The target is a siderophore-interacting protein from Pseudomonadota, possibly a single domain of it, and the binder is an 80-residue minibinder.

Target sequence: MFAGDATALPGIQSIARRLPSGINAKAYVEVPSGDDRQPIDSPARLRVQWMNAQSEPGLTLCQSLLHRPLPTGPGYIWMAGESAAIKKLKLHYLQDRELPRHSVSAKGYWKAGESDHRDS

Starting binder: NPPTNEELLSKLEEVQKAIEKIIAKGKNGPYSPRMLELSDQSDLLKIAVVFKPGVSPEVEKKIEELIDLVEGYAAALAAQ

The predicted pose of the binder on its target:
């Protein structure tokens, strides 16, 4: 599963193009408008759900994902975007869903109210 | 052909050493193209482990070490 905003699209594209064939993948991407949608090429069976951003960064991602059931079986979660929203989702998956650390990746690329912030 | 435990361990060690070299230089930071590529390689290795049956304890330990290395570096930079 991928989750992110428009700042995460290059990272999603980089990982998705290198996925093994024969797996199912889903991406949840919060963008300011339909004009910000970009193709994501992958050998995997990738489906993309585009979502329109609200005024609060990452709100649409959190509203969509915090209650969404995860598929059964092995899975990997890759998340990037606004630092506070991504941290909230990371804590949810690690603590509330009790996922292993090695199955979750979370990167804060920016912070609301700061102009040149990136996490790694 | 999924990678063996030995292949995963070797690749994880290679990526860990490359990240340690970048941290030791201190000039590239978490935003360099090299560090971003190593982060992507780390994610792809974690994906390979997640979908591999019979992952060894050594591979699991190395993945935890890699996560700790990356998170520790990011935390140290945020404190500067």
């Amino acid at each position: 599963m991928f989750a992110g905003d428009a700042t995460a699209l290059p990272g999603i594209q980089s990982i998705a193009r290198r996925l093994p064939s024969g797996i199912n993948a889903k991406a949840y991407v919060e963008v300011p408008s339909g004009d910000d949608r970009q193709p994501i090429d992958s050998p995997a069976r990738l489906r993309v759900q585009w979502m329109n951003a609200q005024s609060e960064p990452g709100l649409t991602l959190c509203q969509s994902l915090l209650h969404r059931p995860l598929p059964t079986g092995p899975g990997y979660i890759w998340m990037a975007g606004e630092s506070a929203a991504i941290k909230k989702l990371k804590l949810h998956y690690l603590q509330d869903r009790e996922l292993p650390r090695h199955s979750v990746s979370a990167k804060g690329y920016w912070k609301a109210g700061e102009s040149d912030h990136r996490d790694s | 052909n999924p990678p063996t435990n030995e292949e995963l361990l070797s690749k994880l060690e290679e990526v860990q050493k490359a990240i340690e070299k970048i941290i030791a230089k201190g000039k590239n930071g978490p935003y360099s193209p090299r560090m971003l590529e190593l982060s992507d390689q780390s994610d792809l290795l974690k994906i390979a482990v997640v979908f591999k049956p019979g992952v060894s304890p050594e591979v699991e330990k190395k993945i935890e070490e890699l996560i700790d290395l990356v998170e520790g570096y990011a935390a140290a930079l945020a404190a500067q």

The site combines a target helix carrying S14, I15 and R18, strands carrying Y76, W78, S105 and K107, and a basic patch formed by K90 and R101, with H102 alongside. The binder meets it mainly through helices 2 and 3. All structures and changes in binding here are computed, and none has been confirmed by measurement. Each design adds substitutions to the best design so far, initially the starting binder, and is compared with it.

Does D43->L/I67->Q help or hurt binding? Binder D43 hydrogen-bonds to target Y76, W78 and S105 and forms a salt bridge with K107, while binder I67 packs against target R101 and H102.

Prediction: It hurts badly, and no reliable pose emerges. Leucine cannot make aspartate's polar bonds, and glutamine is more polar than isoleucine, so either could be responsible.

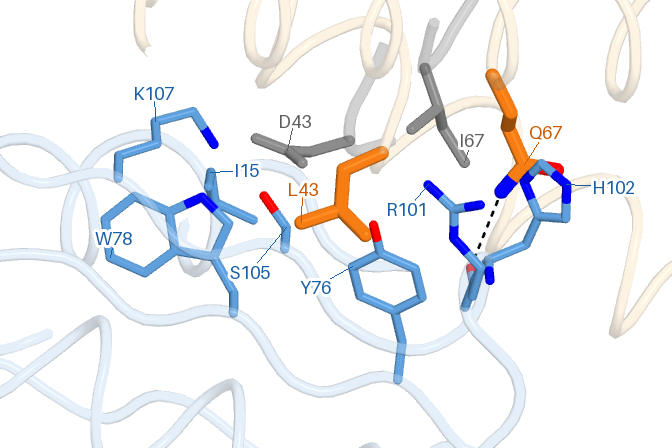
D43->L/I67->Q near target Y76, W78, R101, H102, S105 and K107, with old side chains gray, new ones orange and target residues blue. Dashes in these pictures mark polar contacts in a single prediction; the description keeps to bonds found in a majority of the models.

Is the K46->T/E71->S version a better binder? Binder K46 rests against target Y76, and binder E71 pairs with target K90 and R101.

Prediction: No, it is poorer, and its placement is uncertain. Both side chains get shorter and lose their charge, which may put their partners out of reach.

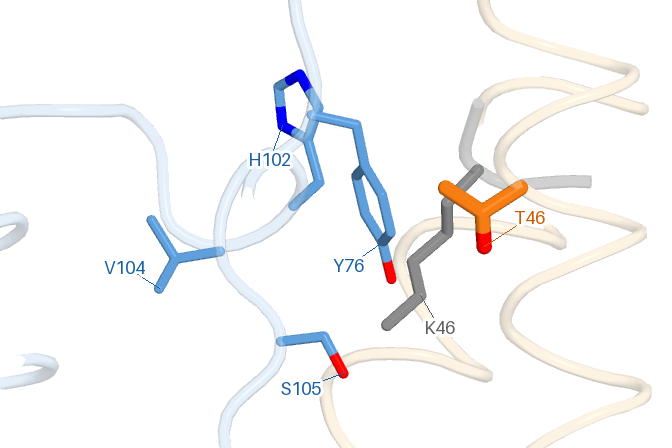
K46->T with target Y76, H102, V104 and S105.

Is D43->S/E64->Q likely to strengthen binding? This removes the aspartate among the target's strands and the binder glutamate that pairs with target R101.

Prediction: No, it probably weakens it. S43 keeps only the hydrogen bond to target W78, and Q64 lies against target H102. Losing salt bridges on both helices is a plausible cause.

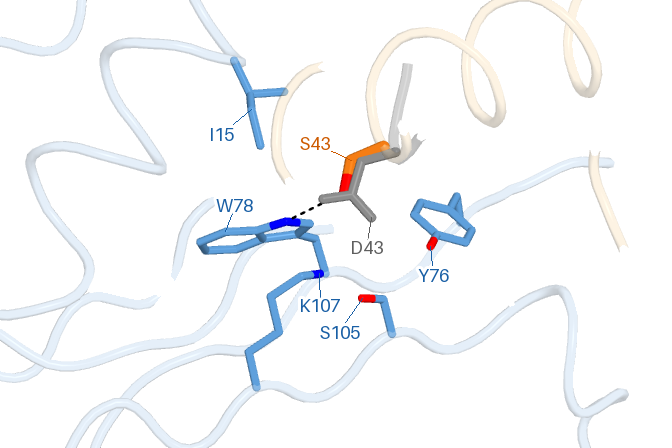
D43->S with target Y76, W78, S105 and K107.

Does D43->N/L44->K compromise recognition of the target? Next to the hydrogen-bonding D43, binder L44 packs against target I15 and R18.

Prediction: Yes, severely, with no dependable pose. Asparagine keeps aspartate's shape but not its charge, and lysine would bring a positive charge close to target R18. Both may contribute.

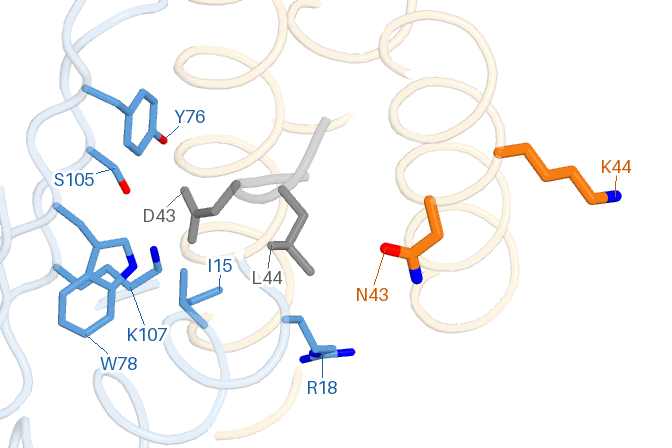
D43->N/L44->K laid onto the earlier design's pose, with target I15, R18, Y76, W78, S105 and K107.

Does E37->L/I67->N help or hurt? Binder E37 forms a salt bridge with target R18, and binder I67 sits against target R101 and H102.

Prediction: It hurts. L37 finds no lasting partner, and N67 only grazes target R101 and V104. New packing elsewhere, including binder L36 against target Y109, apparently cannot repay these losses.

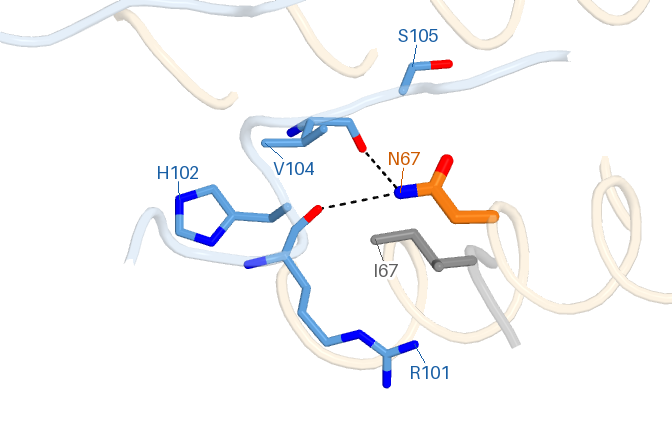
I67->N with target R101, H102, V104 and S105.

Would D43->Q/I47->T make a better binder? D43 holds its polar network, and one turn along, binder I47 packs against target L19 and Y76.

Prediction: No, a much poorer one, without a trustworthy pose. Glutamine is neutral and longer than aspartate, while threonine puts a hydroxyl into a hydrophobic contact. Neighboring footholds may be failing together.

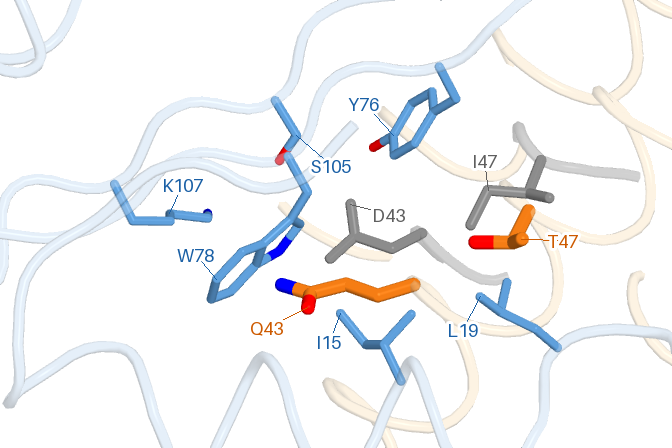
D43->Q/I47->T with target L19, Y76, W78, S105 and K107.

Is D43->E/F51->V likely to strengthen binding? The first substitution keeps the charge facing target K107, and the second shrinks a ring that rests on target P74.

Prediction: No, it probably weakens it. E43 retains the bonds to target Y76, S105 and K107 but loses the hydrogen bond to W78, and V51 touches target I23 instead of P74. The binder shifts, and helix 3 gives up contacts with target R101 and H102. Side-chain length may matter here as well as charge.

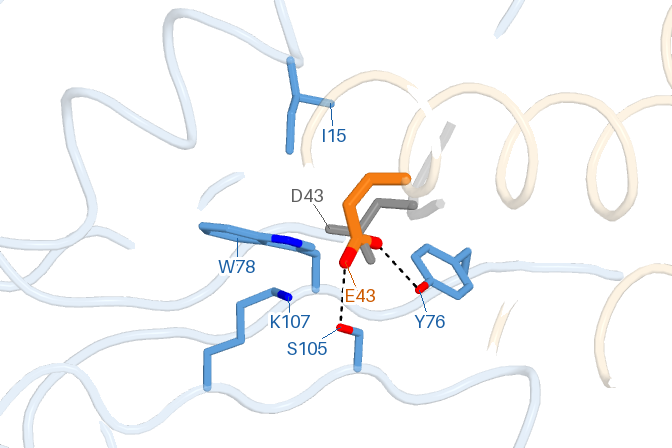
D43->E with target I15, Y76, W78, S105 and K107.

Does S39->D/E71->P compromise recognition? Binder S39 just brushes target K107, while binder E71 pairs with target K90 and R101.

Prediction: No, recognition is about the same. The pose moves, D39 forms a salt bridge with target K107, and P71 has no stable contact. The gain may offset the loss, but the best design so far stays unchanged.

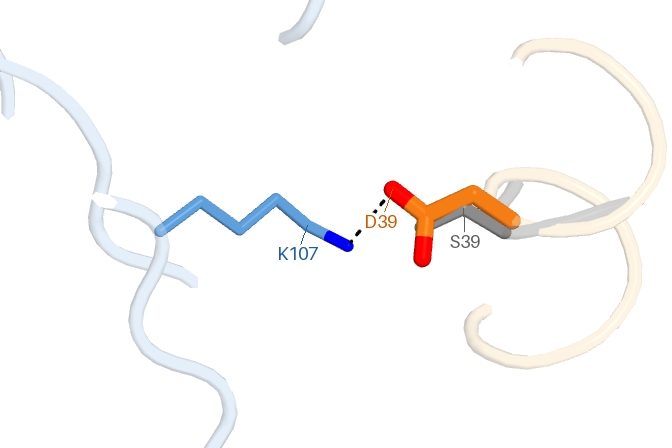
S39->D with target K107.

Does L44->Y/I47->V help or hurt? Binder L44 covers target I15 and R18, and binder I47 covers target L19 and Y76.

Prediction: It hurts. Y44 keeps its packing and hydrogen-bonds to target S14, but binder D40 loses its own bond to S14 and binder E37 parts from target R18. V47 no longer reaches target L19. The bulky ring may simply displace useful neighbors.

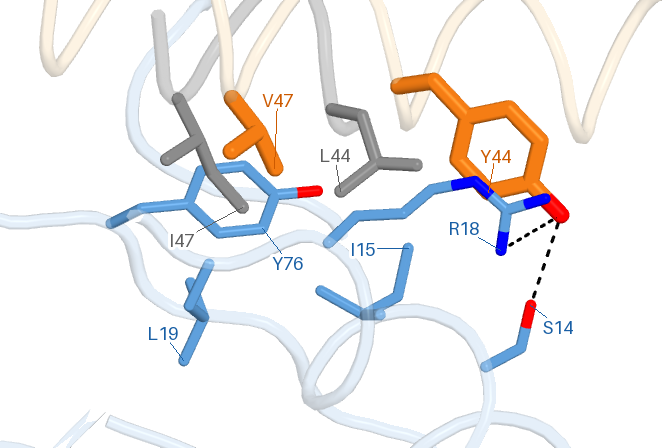
L44->Y/I47->V with target S14, I15, R18, L19 and Y76.

Is I47->V/E64->N the better binder? It trims the isoleucine against target L19 and Y76 and removes a salt bridge to target R101.

Prediction: No, it is poorer. In a shifted pose V47 touches target L19, P20 and Y76, but N64 has no consistent partner, and binder I63 and I67 lose contacts with target H102 and R101. A looser helix 3 could explain the decline.

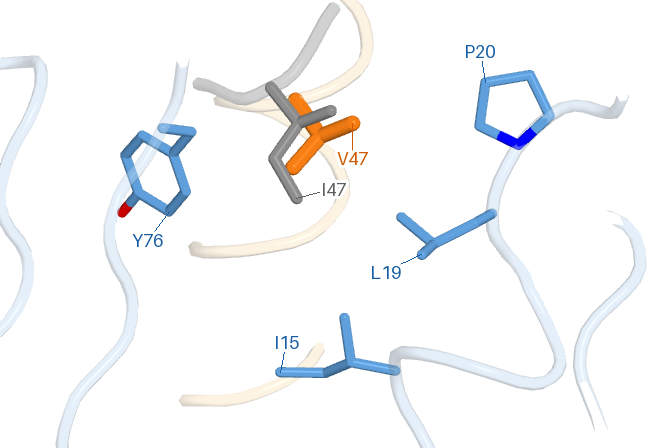
I47->V with target I15, L19, P20 and Y76.

Is L36->M/K46->R likely to strengthen binding? Binder L36 has no regular contact with the target, and binder K46 leans on target Y76.

Prediction: Yes, likely, and both substitutions are carried forward. R46 still packs against target Y76, now hydrogen-bonds to it, and also bonds to the target backbone at R101, H102 and V104. Arginine's guanidinium group can donate hydrogen bonds in several directions. With M36 only skimming target Y109, R46 is the likelier contributor, though it is not tested alone.

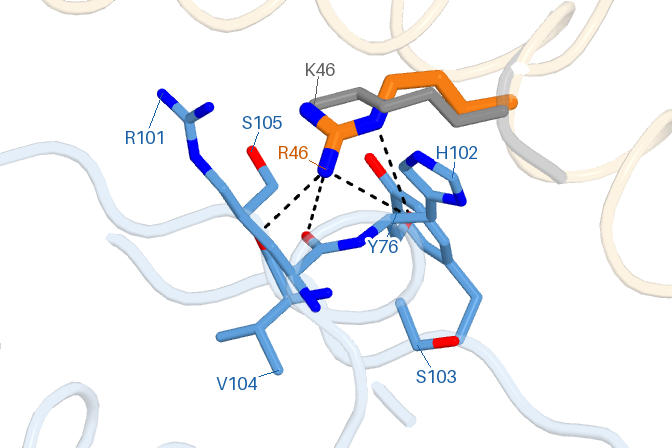
K46->R with target Y76, R101, H102, S103, V104 and S105.

Does E60->Y/D68->N compromise recognition? Binder E60 lightly touches target H102, and binder D68 forms a salt bridge with target R101.

Prediction: Yes, recognition suffers. Neither new residue holds a contact, binder I63 and I67 lose packing, and binder R46 loses its bond to the backbone of target R101. Removing negative charge near that arginine may unsettle helix 3.

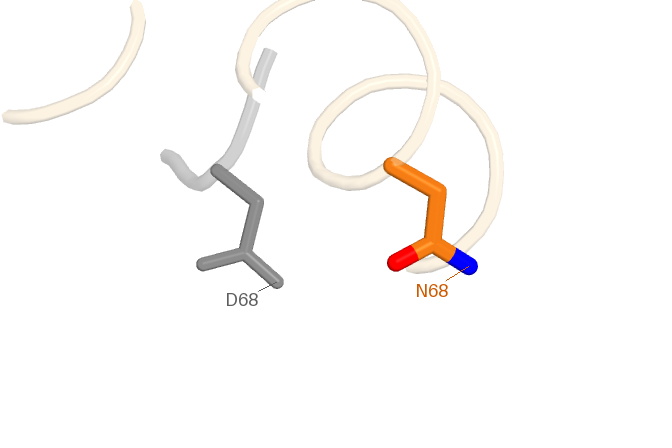
D68->N with the old binder laid onto the new pose, and no target residue close enough to be drawn.

Does S39->L/Q41->E help or hurt? Binder S39 makes only glancing contact with target K107, and binder Q41 has no lasting partner.

Prediction: It helps, and the pair joins the best design so far. L39 packs against target K107, whose long hydrocarbon stem can suit a leucine. E41 takes over the salt bridge to target R18 from binder E37 and D40. The gain could come from the packing, a better-placed charge, or both.

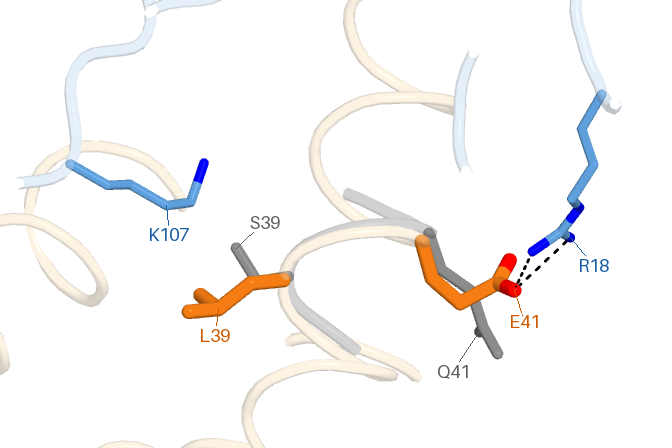
S39->L/Q41->E with target R18 and K107.

Would P53->E/V70->I make a better binder? Neither binder P53, in a loop, nor V70, in helix 3, steadily touches the target.

Prediction: No, a far poorer one. E53 meets target P20, I70 stays out of contact, and binder R46 loses its bonds to the backbone of target R101 and H102. The contacts at the substituted positions do not explain so large a drop, though losing proline's rigidity might affect the binder's shape.

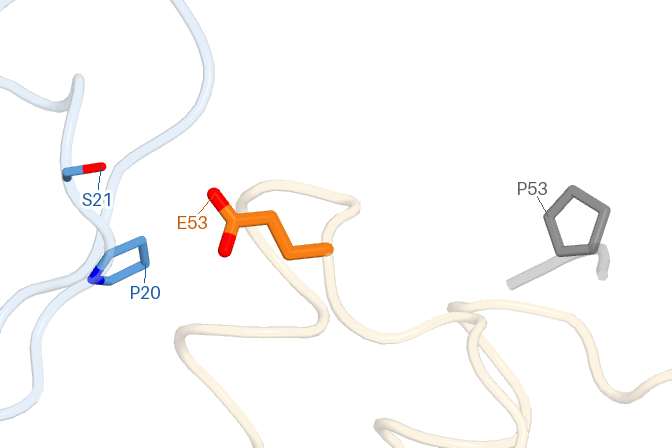
P53->E with target P20 and S21, the old binder laid onto the new pose.

Is A24->K/E60->Y likely to strengthen binding? Binder A24, in helix 1, has no persistent target contact, and binder E60 sits at the fringe of target H102.

Prediction: Yes, likely, and both are kept. Y60 packs against target H102, while K24 finds no partner. Binder Y31 gains packing on target K107 and G108 and a hydrogen bond to the G108 backbone, although binder L44, E64 and I67 shed some packing. Tyrosine offers histidine a broad ring, but it made no such contact alongside D68->N, so any benefit seems to depend on context.

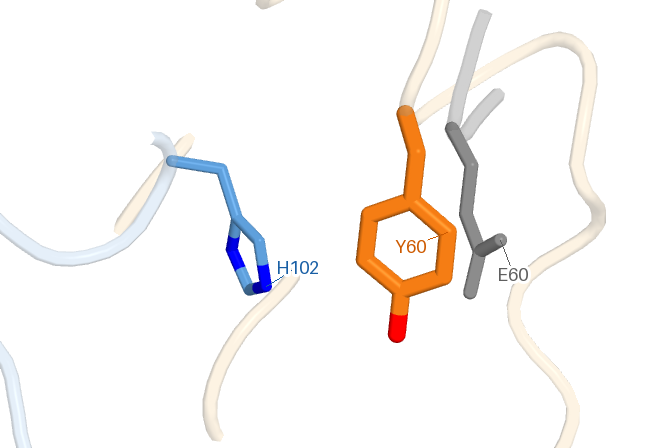
E60->Y with target H102.

Does D40->S/F51->N compromise recognition? Binder D40 hydrogen-bonds to target S14, and binder F51 now lies against target I23 and P74.

Prediction: Yes, severely, and the binder has no convincing placement. Serine may be too short to reach S14, and asparagine is a poor match for a hydrophobic patch.

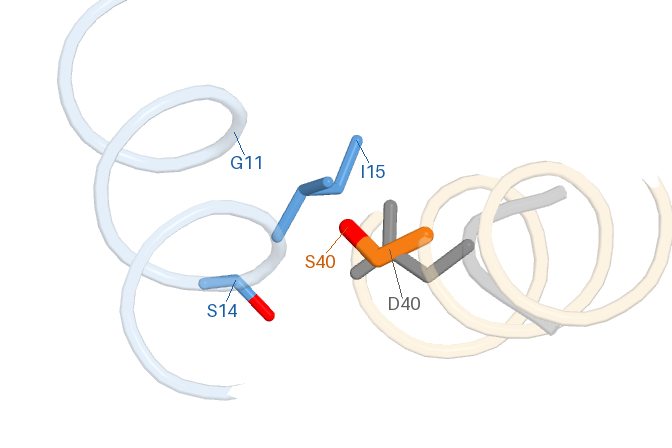
D40->S with target G11, S14 and I15.

Does D43->S/E64->F help or hurt? Binder D43 still bonds to target Y76, W78, S105 and K107, and binder E64 both packs and pairs with target R101.

Prediction: It hurts greatly. S43 touches target I15 and keeps only the hydrogen bond to W78. F64 packs against target R101 and H102, while binder Y31 loses its hold on target K107 and G108. An aromatic ring apparently cannot make up for the missing polar bonds.

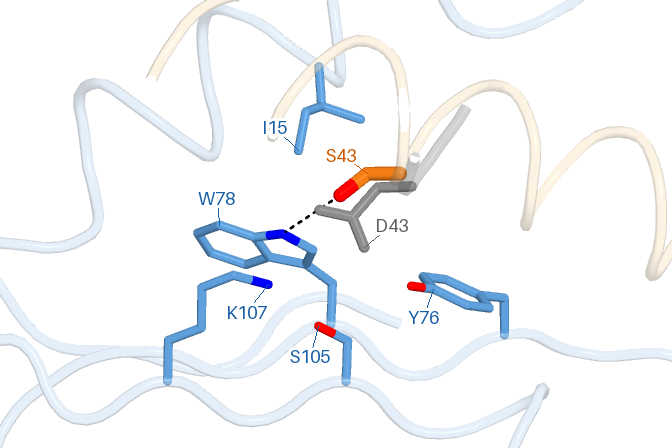
D43->S with target I15, Y76, W78, S105 and K107.

Is D43->E/R46->V the better binder? Both original residues hydrogen-bond to target Y76, with D43 also reaching W78, S105 and K107, and R46 the target backbone.

Prediction: No, it is far poorer, and no pose can be trusted. Valine cannot supply arginine's hydrogen bonds, and the longer glutamate may fit the neighboring network less well.

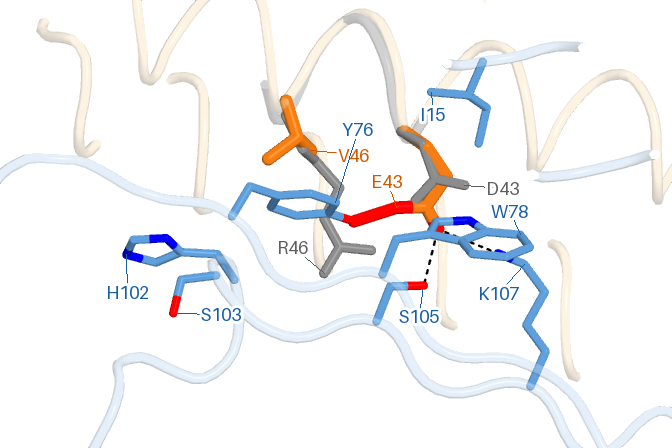
D43->E/R46->V with target Y76, W78, H102, S103, S105 and K107.

The best design overall carries A24->K/L36->M/S39->L/Q41->E/K46->R/E60->Y. It is predicted to bind far better than the starting binder, with a confidently modelled interface.

Final binder: NPPTNEELLSKLEEVQKAIEKIIKKGKNGPYSPRMMELLDESDLLRIAVVFKPGVSPEVYKKIEELIDLVEGYAAALAAQ

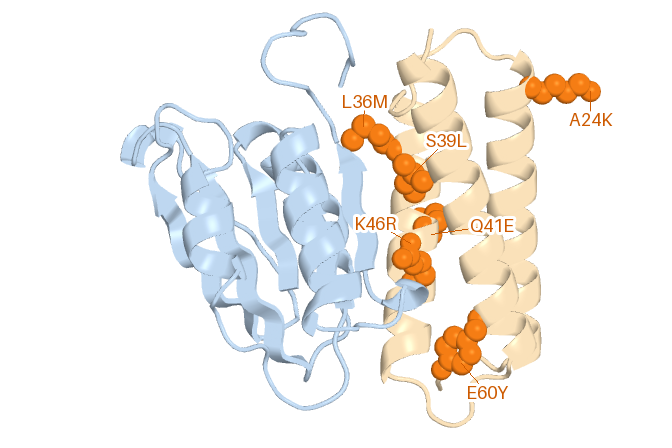
The final complex, with the target pale blue, the binder pale orange and side chains that differ from the start as orange spheres.

So what does this target want? Substitutions came in pairs, so individual roles are inferred, but the predictions favor a polar center on binder helix 2. That means aspartate at 43, bonding to target Y76, W78, S105 and K107, and arginine at 46, reaching Y76 and the target backbone. Every design that replaces D43 fares worse, even with glutamate.

Around that center, they favor hydrophobic side chains: binder L39 against target K107, L44 against R18, I47 against L19 and Y76, V50 near P74, and F51 against I23 and P74. Binder D40 and E41 supply acidic partners for target S14 and R18, and binder Y31 adds a loop contact around target G108.

On helix 3, the predictions favor acids at binder 64 and 68 facing target R101, with Y60, I63 and I67 packing against target H102 and R101. Binder E71 pairs with target K90 and R101 but looks more negotiable. They argue against smaller or polar replacements at 47, 51 and 67, lysine or tyrosine at 44, and neutralizing 64 or 68, and they suggest caution even at positions that do not touch the target.